Client: The site I'm looking at features a glutamate on a loop, with leucines and asparagines elsewhere on the same surface. The target is protein-L-isoaspartate O-methyltransferase from a Gemmatimonadota bacterium, possibly just one domain of it, and the binder is a nanobody.

The target sequence: MANRLVEDPAFVSYRRKLIERIANRGVEELDILELFDKVPRHLFIPDGSKARSYEDVALPIGYGQTASQPSLQALYLSLLRPTLDETVLEIGTGCGFLTAILSLTAERVYSVERIRELSKSARKRLDDLSINNVALMVGDGSIGWRRYSPFDVIIVSAASPIVPPALIDQLANGGRMLIPVGSHKKQELILVTKKKGEVVQQVAHPECTFVPLIGEFGWNGNLNQGRRTT

The starting nanobody: QVQLVESGGGLVQAEGSLRLSCLVSGDISSNSFMGWYRQAPGKQREFVARIGGLLGNVYADSVRGRFTISKDNSKKTLYLQMGSLQPEDTAVYYCRLYDDGKYWGQGTQVTVSS

Predicted complex (target, then binder):
């Protein structure tokens, strides 16, 4: 008991209502819902938005970035289904909330965040919860993390104009990736699967809104500025 | 720098119990990520259990309710208490420490006879 998380009962009550809302929006897997019950989202949300932590909406976390809508994060887990023997690459650590959830589902999570200040804050929050099966890197997420590739699951929490080829290359056989693709105003959630080297892409959700993936194979990158000679 | 030495394996009858130990040489922080894996003949190495932080320990579905992982920081020892053992639990059991490096123990054989 000495090492248990102590929480304000009001937040526990709000979290249970959020879990009901996630289930009502179509993610009914009890093991997934339990993950959202276990991880105290309010500890990952900046003070200015903390009271809204358990609303099913995206929340600002600073630097023009957001913590994604919880029901969308639950959909990611329902589609990807990491296992305790699998490794996960997360692109867009953000506040660290989804990172913490992933740490309970996988052997190890490798998470890349472009913004140093967000990565540093996420590291602290993960350390405060004694979550140690996570490696964080500050860098260009569109190029992945080749040192630890291949990955069984890749989760991208930022929208890209194309599916980055580096991420496809780093996807293991039997692996799957979920990535928002499209313009800043209109995006689709794409499920990418790889089996025996064959890559299949399909629309998993027709509408989503994420911050842009900035990097070599994302926005403002050489390859994605096909008009970059301009 | 860090060494892991497993012990406690052996031959046991079905429904029996064993306690595995993993002695760690070097510093174990309260945030160290440690766990147990196993590899049965002809199969890939698989996760068994790991020490968690404030969110609790994690177990493979195949062992939940039968195995208990624990750590004694004063003795620098990770334990796996295995109960209700079945022949399917027969494997070499490995201790693992996740740090900046990848550290494995030598393994200890567990054999469960019917």
């Amino acid at each position: 008991m000495a090492n248990r998380l102590v929480e304000d009962p009001a937040f526990v009550s709000y979290r249970r209502k959020l879990i009901e809302r996630i289930a009502n929006r179509g993610v009914e897997e009890l093991d997934i819902l339990e993950l959202f019950d276990k991880v105290p989202r309010h500890l990952f949300i900046p003070d200015g938005s903390k009271a809204r932590s358990y609303e099913d909406v995206a929340l600002p976390i600073g630097y023009g970035q957001t913590a994604s809508q919880p029901s969308l994060q639950a959909l990611y887990l329902s589609l990807l289904r990491p296992t305790l023997d699998e490794t996960v690459l997360e692109i867009g650590t953000g506040c660290g909330f989804l990172t913490a959830i992933l740490s309970l589902t996988a052997e190890r999570v490798y998470s890349v965040e472009r913004i140093r200040e967000l990565s540093k804050s996420a590291r602290k929050r993960l350390d405060d919860l004694s979550i140690n099966n996570v490696a964080l890197m500050v860098g260009d997420g569109s190029i992945g993390w080749r040192r630890y590739s291949p990955f069984d699951v890749i989760i991208v929490s930022a929208a890209s104009p194309i599916v980055p080829p580096a991420l496809i290359d780093q996807l293991a056989n039997g692996g799957r990736m979920l990535i928002p693709v499209g313009s800043h105003k209109k995006q689709e959630l794409i499920l990418v699967t790889k089996k025996k080297g064959e890559v299949v892409q399909q629309v998993a959700h027709p509408e989503c809104t994420f911050v842009p993936l900035i990097g070599e194979f994302g926005w403002n990158g050489n390859l994605n500025q096909g008009r970059r000679t301009t | 720098q860090v060494q892991l030495v497993e012990s406690g394996g052996g031959l046991v009858q079905a429904e029996g119990s064993l306690r595995l130990s993993c002695l760690v040489s070097g510093d174990i922080s309260s945030n160290s990520f440690m766990g147990w894996y196993r590899q049965a003949p002809g199969k890939q190495r698989e996760f068994v259990a790991r020490i968690g932080g404030l969110l609790g320990n994690v177990y493979a579905d195949s062992v939940r309710g039968r195995f208990t992982i624990s750590k004694d920081n004063s003795k620098k020892t990770l334990y796996l208490q295995m109960g209700s053992l079945q022949p399917e639990d027969t494997a070499v059991y490995y201790c693992r420490l996740y740090d900046d490096g990848k550290y494995w123990g030598q393994g200890t054989q567990v054999t469960v006879s019917s």

How do they fit together?

Consultant: All the structures and changes in binding I describe are computed, not measured. Numbering runs sequentially along each chain, without an antibody scheme.

That glutamate is the target's E107. It forms a salt bridge with the binder's R96 and hydrogen bonds with Y37 and Y98. In CDR2, the binder's R50 hydrogen-bonds to the target backbone at S103 and A106, while L54 and L55 lie against a largely hydrophobic patch. CDR1 meets the target's N132 and N133, and the binder's F47 and V58 rest on the target's L84.

Each trial is compared with the reference, the best design so far, which is initially this one.

Client: Assess whether S32D damages binding to the target.

Consultant: It does; predicted binding suffers. The binder's S32, in CDR1, only grazes the target's N132, and the aspartate variant has no reliable pose. A new charge may be unwelcome here, but so slight a contact doesn't explain the loss.

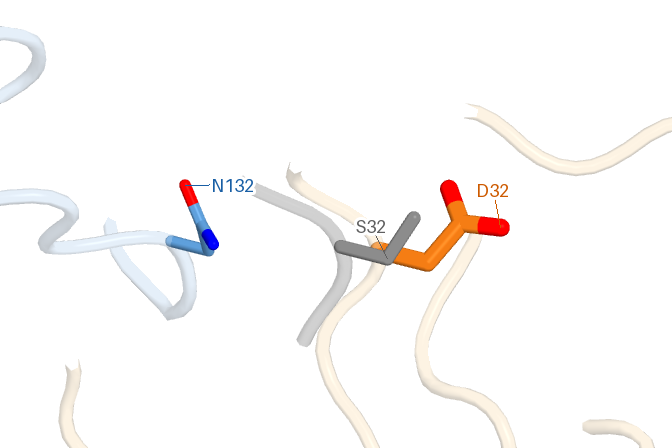
S32D beside the target's N132, with the old side chain gray, the new one orange and target residues blue. In every panel, a dashed line is a polar contact in that particular model; the text goes by what most predictions agree on, which may be fewer bonds.

Client: Is L55F likely to be harmful to binding?

Consultant: Yes, likely very harmful. The binder's L55 nestles against the target's L104 and I131, and with phenylalanine the complex can't be modelled with confidence. Both side chains are hydrophobic, so I suspect the larger, rigid ring fits poorly.

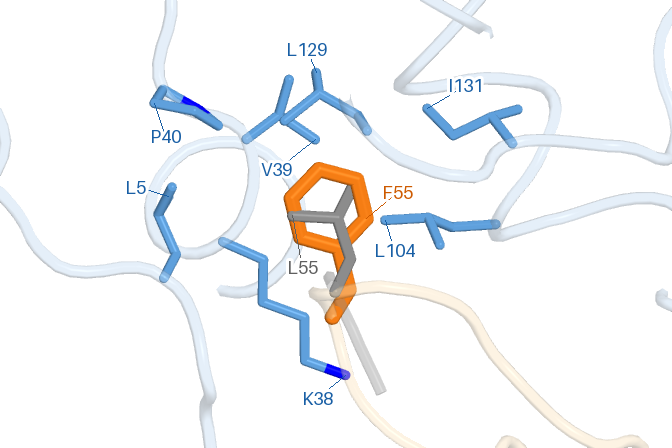
L55F with target residues including L5, L104, L129 and I131.

Client: Does the L55A variant show enhanced affinity over the reference?

Consultant: No, predicted affinity is greatly diminished, again without a dependable pose. Alanine is probably too short to reach L104 and I131 as leucine does. Taken with phenylalanine, this suggests the patch selects for size and shape.

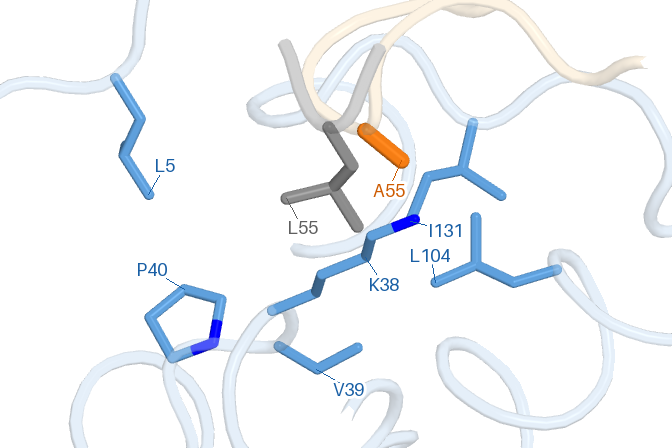
L55A, laid onto the reference pose, with target residues including L104 and I131.

Client: Assess whether L54R damages binding.

Consultant: It doesn't; predicted binding improves. In CDR2, L54 lies against the target's N3, R4, L5 and L129, and its backbone hydrogen-bonds to that of L129. Arginine keeps all of this except the R4 contact, and adds hydrogen bonds to the target backbone at N3 and D128. Its long stem can plausibly stand in for leucine while its tip reaches backbone oxygens.

The gain comes even though the binder's L55 loses touch with L104 and its R64 approaches the target's similarly charged K38. L54R becomes the reference.

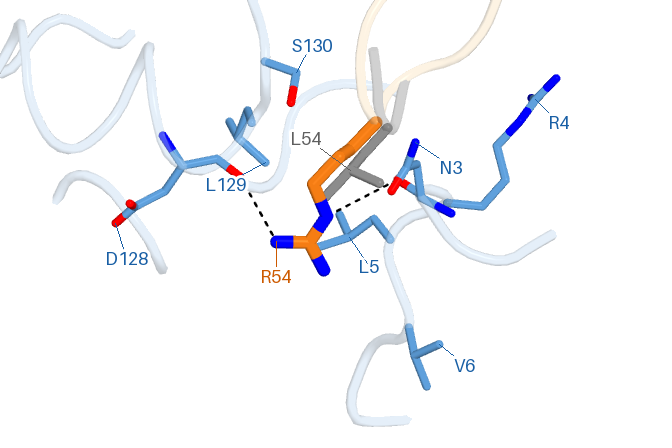
L54R with target residues including N3, L5, D128 and L129.

Client: Is F33T likely to be harmful?

Consultant: Yes, likely harmful. In the reference, the ring of F33 in CDR1 spreads across the target's R108, N132 and N133, whereas threonine touches only N132. The binder's R54 also loses its bond to D128, and R96 comes near the target's positive R108. New contacts, from the binder's L55 to I131 and Y98 to N133, apparently don't compensate.

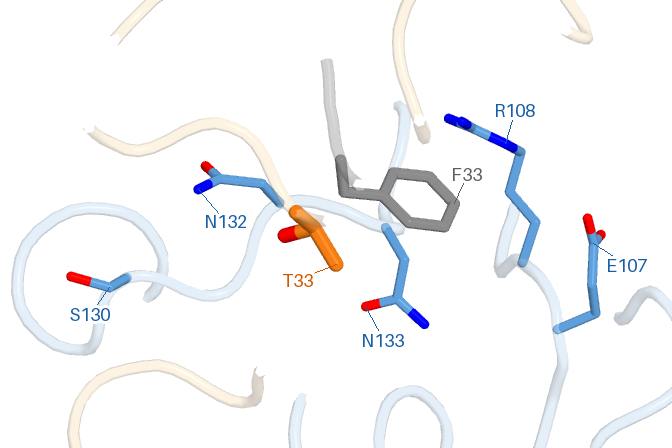
F33T with target residues including R108, N132 and N133.

Client: Does R54I show enhanced affinity over the reference?

Consultant: No, it is predicted to be diminished. Isoleucine retains the packing on the target's L5 and L129 and the backbone pairing with L129. It loses contact with N3, and its side chain can't make arginine's hydrogen bonds to N3 and D128. I infer that those polar contacts add something to the hydrophobic packing.

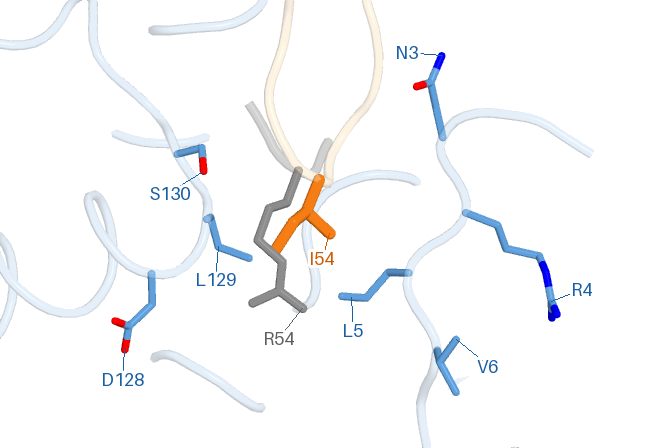
R54I with target residues including N3, L5, D128 and L129.

Client: Assess whether R54Y damages binding.

Consultant: It does; predicted binding suffers badly. Tyrosine still touches the target's N3 and L129 and keeps the backbone pairing, but gives up the L5 contact and arginine's side-chain hydrogen bonds. The binder's L55 regains contact with L104 and I131, and R64 moves away from K38, yet that isn't enough. A stiff ring probably can't follow arginine's path.

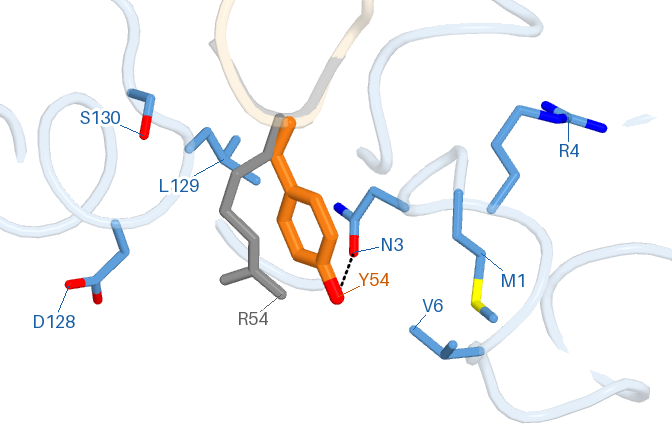
R54Y with target residues including N3, D128 and L129.

Client: Is R50H likely to be harmful to binding?

Consultant: Yes, likely severely so. The binder's R50 hydrogen-bonds to the target backbone at S103 and A106, where a helix gives way to a loop. The histidine variant has no trustworthy pose. Being shorter and mostly uncharged, histidine is presumably a poor partner for those backbone oxygens.

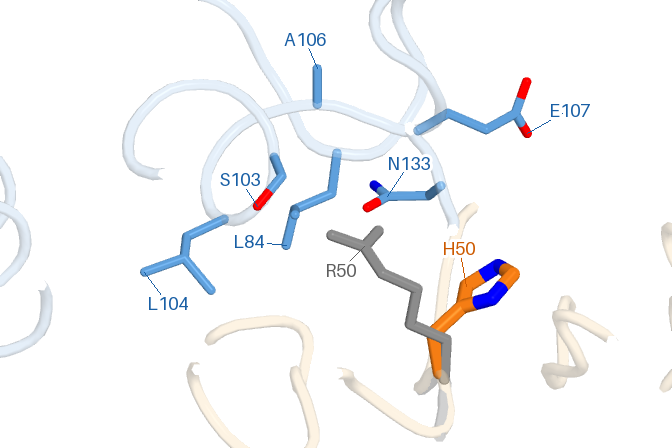
R50H, laid onto the reference pose, with target residues including S103, A106 and E107.

Client: Does R54N show enhanced affinity over the reference?

Consultant: No, the prediction is sharply diminished affinity, and the binder's placement becomes uncertain. Asparagine can donate hydrogen bonds, but it likely lacks both arginine's reach toward the target's N3 and D128 and the hydrocarbon length to cover L5 and L129.

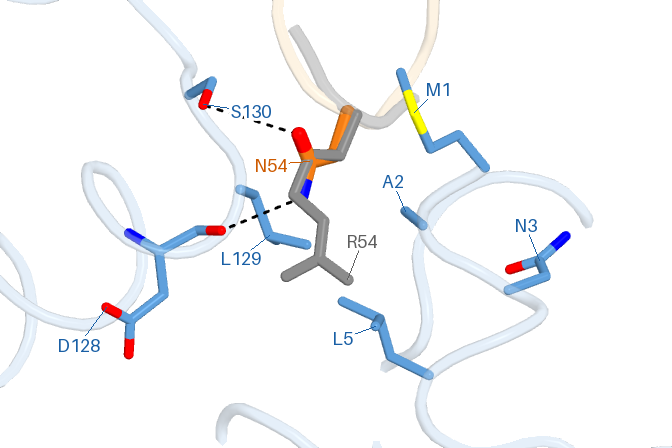
R54N with target residues including N3, L5, D128 and L129.

Client: Assess whether Y59N damages binding.

Consultant: It does; predicted binding falls steeply, and no convincing pose emerges. Y59, at the end of CDR2, only brushes the target's L84, so its contacts don't account for this. The ring may support the nanobody's own structure, though that is a guess.

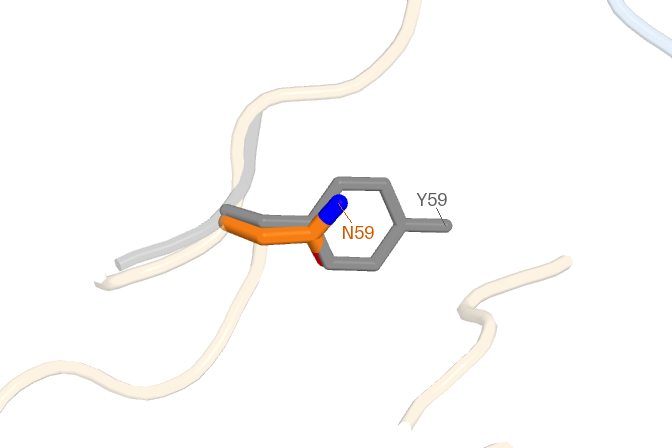
Y59N, with no target residue close enough to be drawn.

Client: Is Y98F likely to be harmful?

Consultant: No, likely beneficial. Y98, in CDR3, both leans on the target's E107 and hydrogen-bonds to it. Phenylalanine keeps the packing and drops the bond. The contacts don't explain why that helps, although the hydroxyl may be redundant with the binder's Y37 and R96 already engaging the glutamate. The reference is now L54R/Y98F.

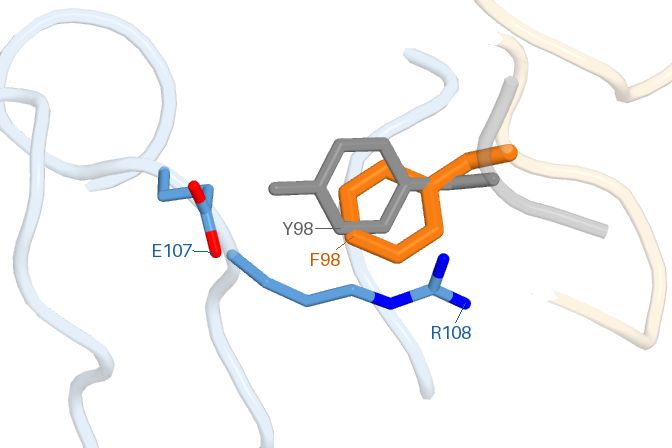
Y98F with the target's E107 and R108.

Client: On that background, does F33T show enhanced affinity?

Consultant: No, predicted affinity is much diminished. Here F33 rests on the target's N132 and N133, while threonine hardly reaches N132. The neighboring binder residue S32 also loses the hydrogen bond its backbone makes to N132 in this reference. The ring may help seat CDR1 as well as supply surface.

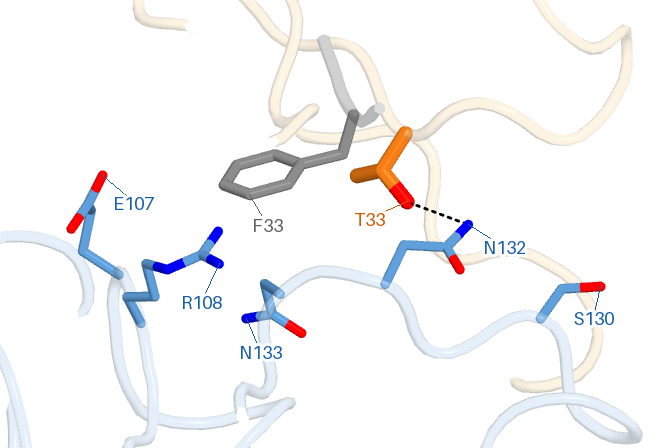
F33T on the L54R/Y98F background, with target residues including N132 and N133.

Client: Assess whether S32P damages binding.

Consultant: It doesn't; binding is predicted to improve. Proline keeps serine's backbone hydrogen bond to the target's N132, and the backbone of the binder's N31 gains one to the same residue, although F33 no longer lies against it. Proline restricts backbone motion, so it may hold CDR1 in a suitable shape, which aspartate would not enforce. The reference becomes S32P/L54R/Y98F.

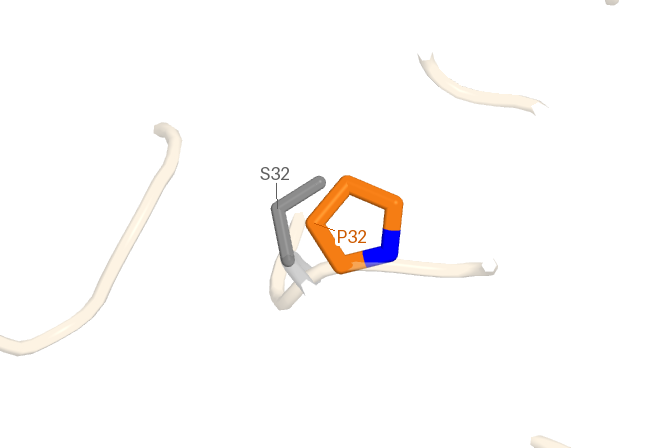
S32P, with no target residue close enough to be drawn.

Client: With that proline present, is F33T likely to be harmful?

Consultant: Yes, likely very harmful. Threonine hydrogen-bonds to both the backbone and side chain of the target's N132, and the binder's L55 picks up contact with I131. But phenylalanine's packing on N133 is gone. That contact disappears in every F33T trial, which suggests that the ring's coverage is worth more than new polar bonds.

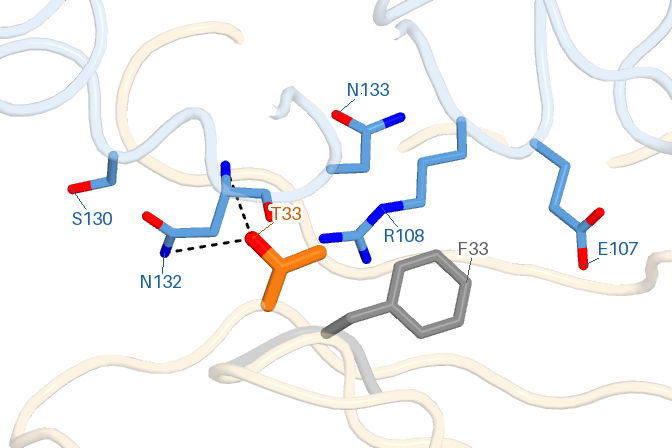
F33T on the S32P/L54R/Y98F background, with target residues including N132 and N133.

Client: Which design is best overall?

Consultant: S32P/L54R/Y98F. It is predicted to bind far better than the starting nanobody, and its interface is modelled with confidence.

Its sequence: QVQLVESGGGLVQAEGSLRLSCLVSGDISSNPFMGWYRQAPGKQREFVARIGGRLGNVYADSVRGRFTISKDNSKKTLYLQMGSLQPEDTAVYYCRLFDDGKYWGQGTQVTVSS

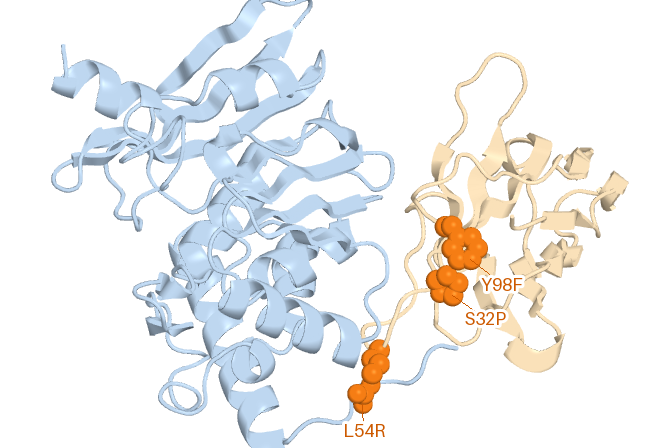
The whole final complex, with the target pale blue, the binder pale orange and the side chains that differ from the start as orange spheres.

Client: So what does this target want from a binder?

Consultant: The predictions favor long hydrogen-bond donors aimed at the target's backbone: binder R50 for S103 and A106, and R54 for D128, with its stem covering L5 and L129. Next door they favor leucine at 55, against the target's L104.

In CDR1 they favor proline at 32, with nearby backbone bonding to the target's N132, and phenylalanine at 33 over N133. The target's E107 keeps the binder's R96 and Y37 as partners, while F47 and V58 cover L84, though none of those binder positions is varied here. Phenylalanine is preferred to tyrosine at 98, even though its E107 contact is absent from the final model.

In the binder, the predictions argue against aspartate at 32, threonine at 33, histidine at 50, shorter or aromatic side chains at 54, and a ring or an alanine at 55. They also favor keeping Y59, however little of the target it touches.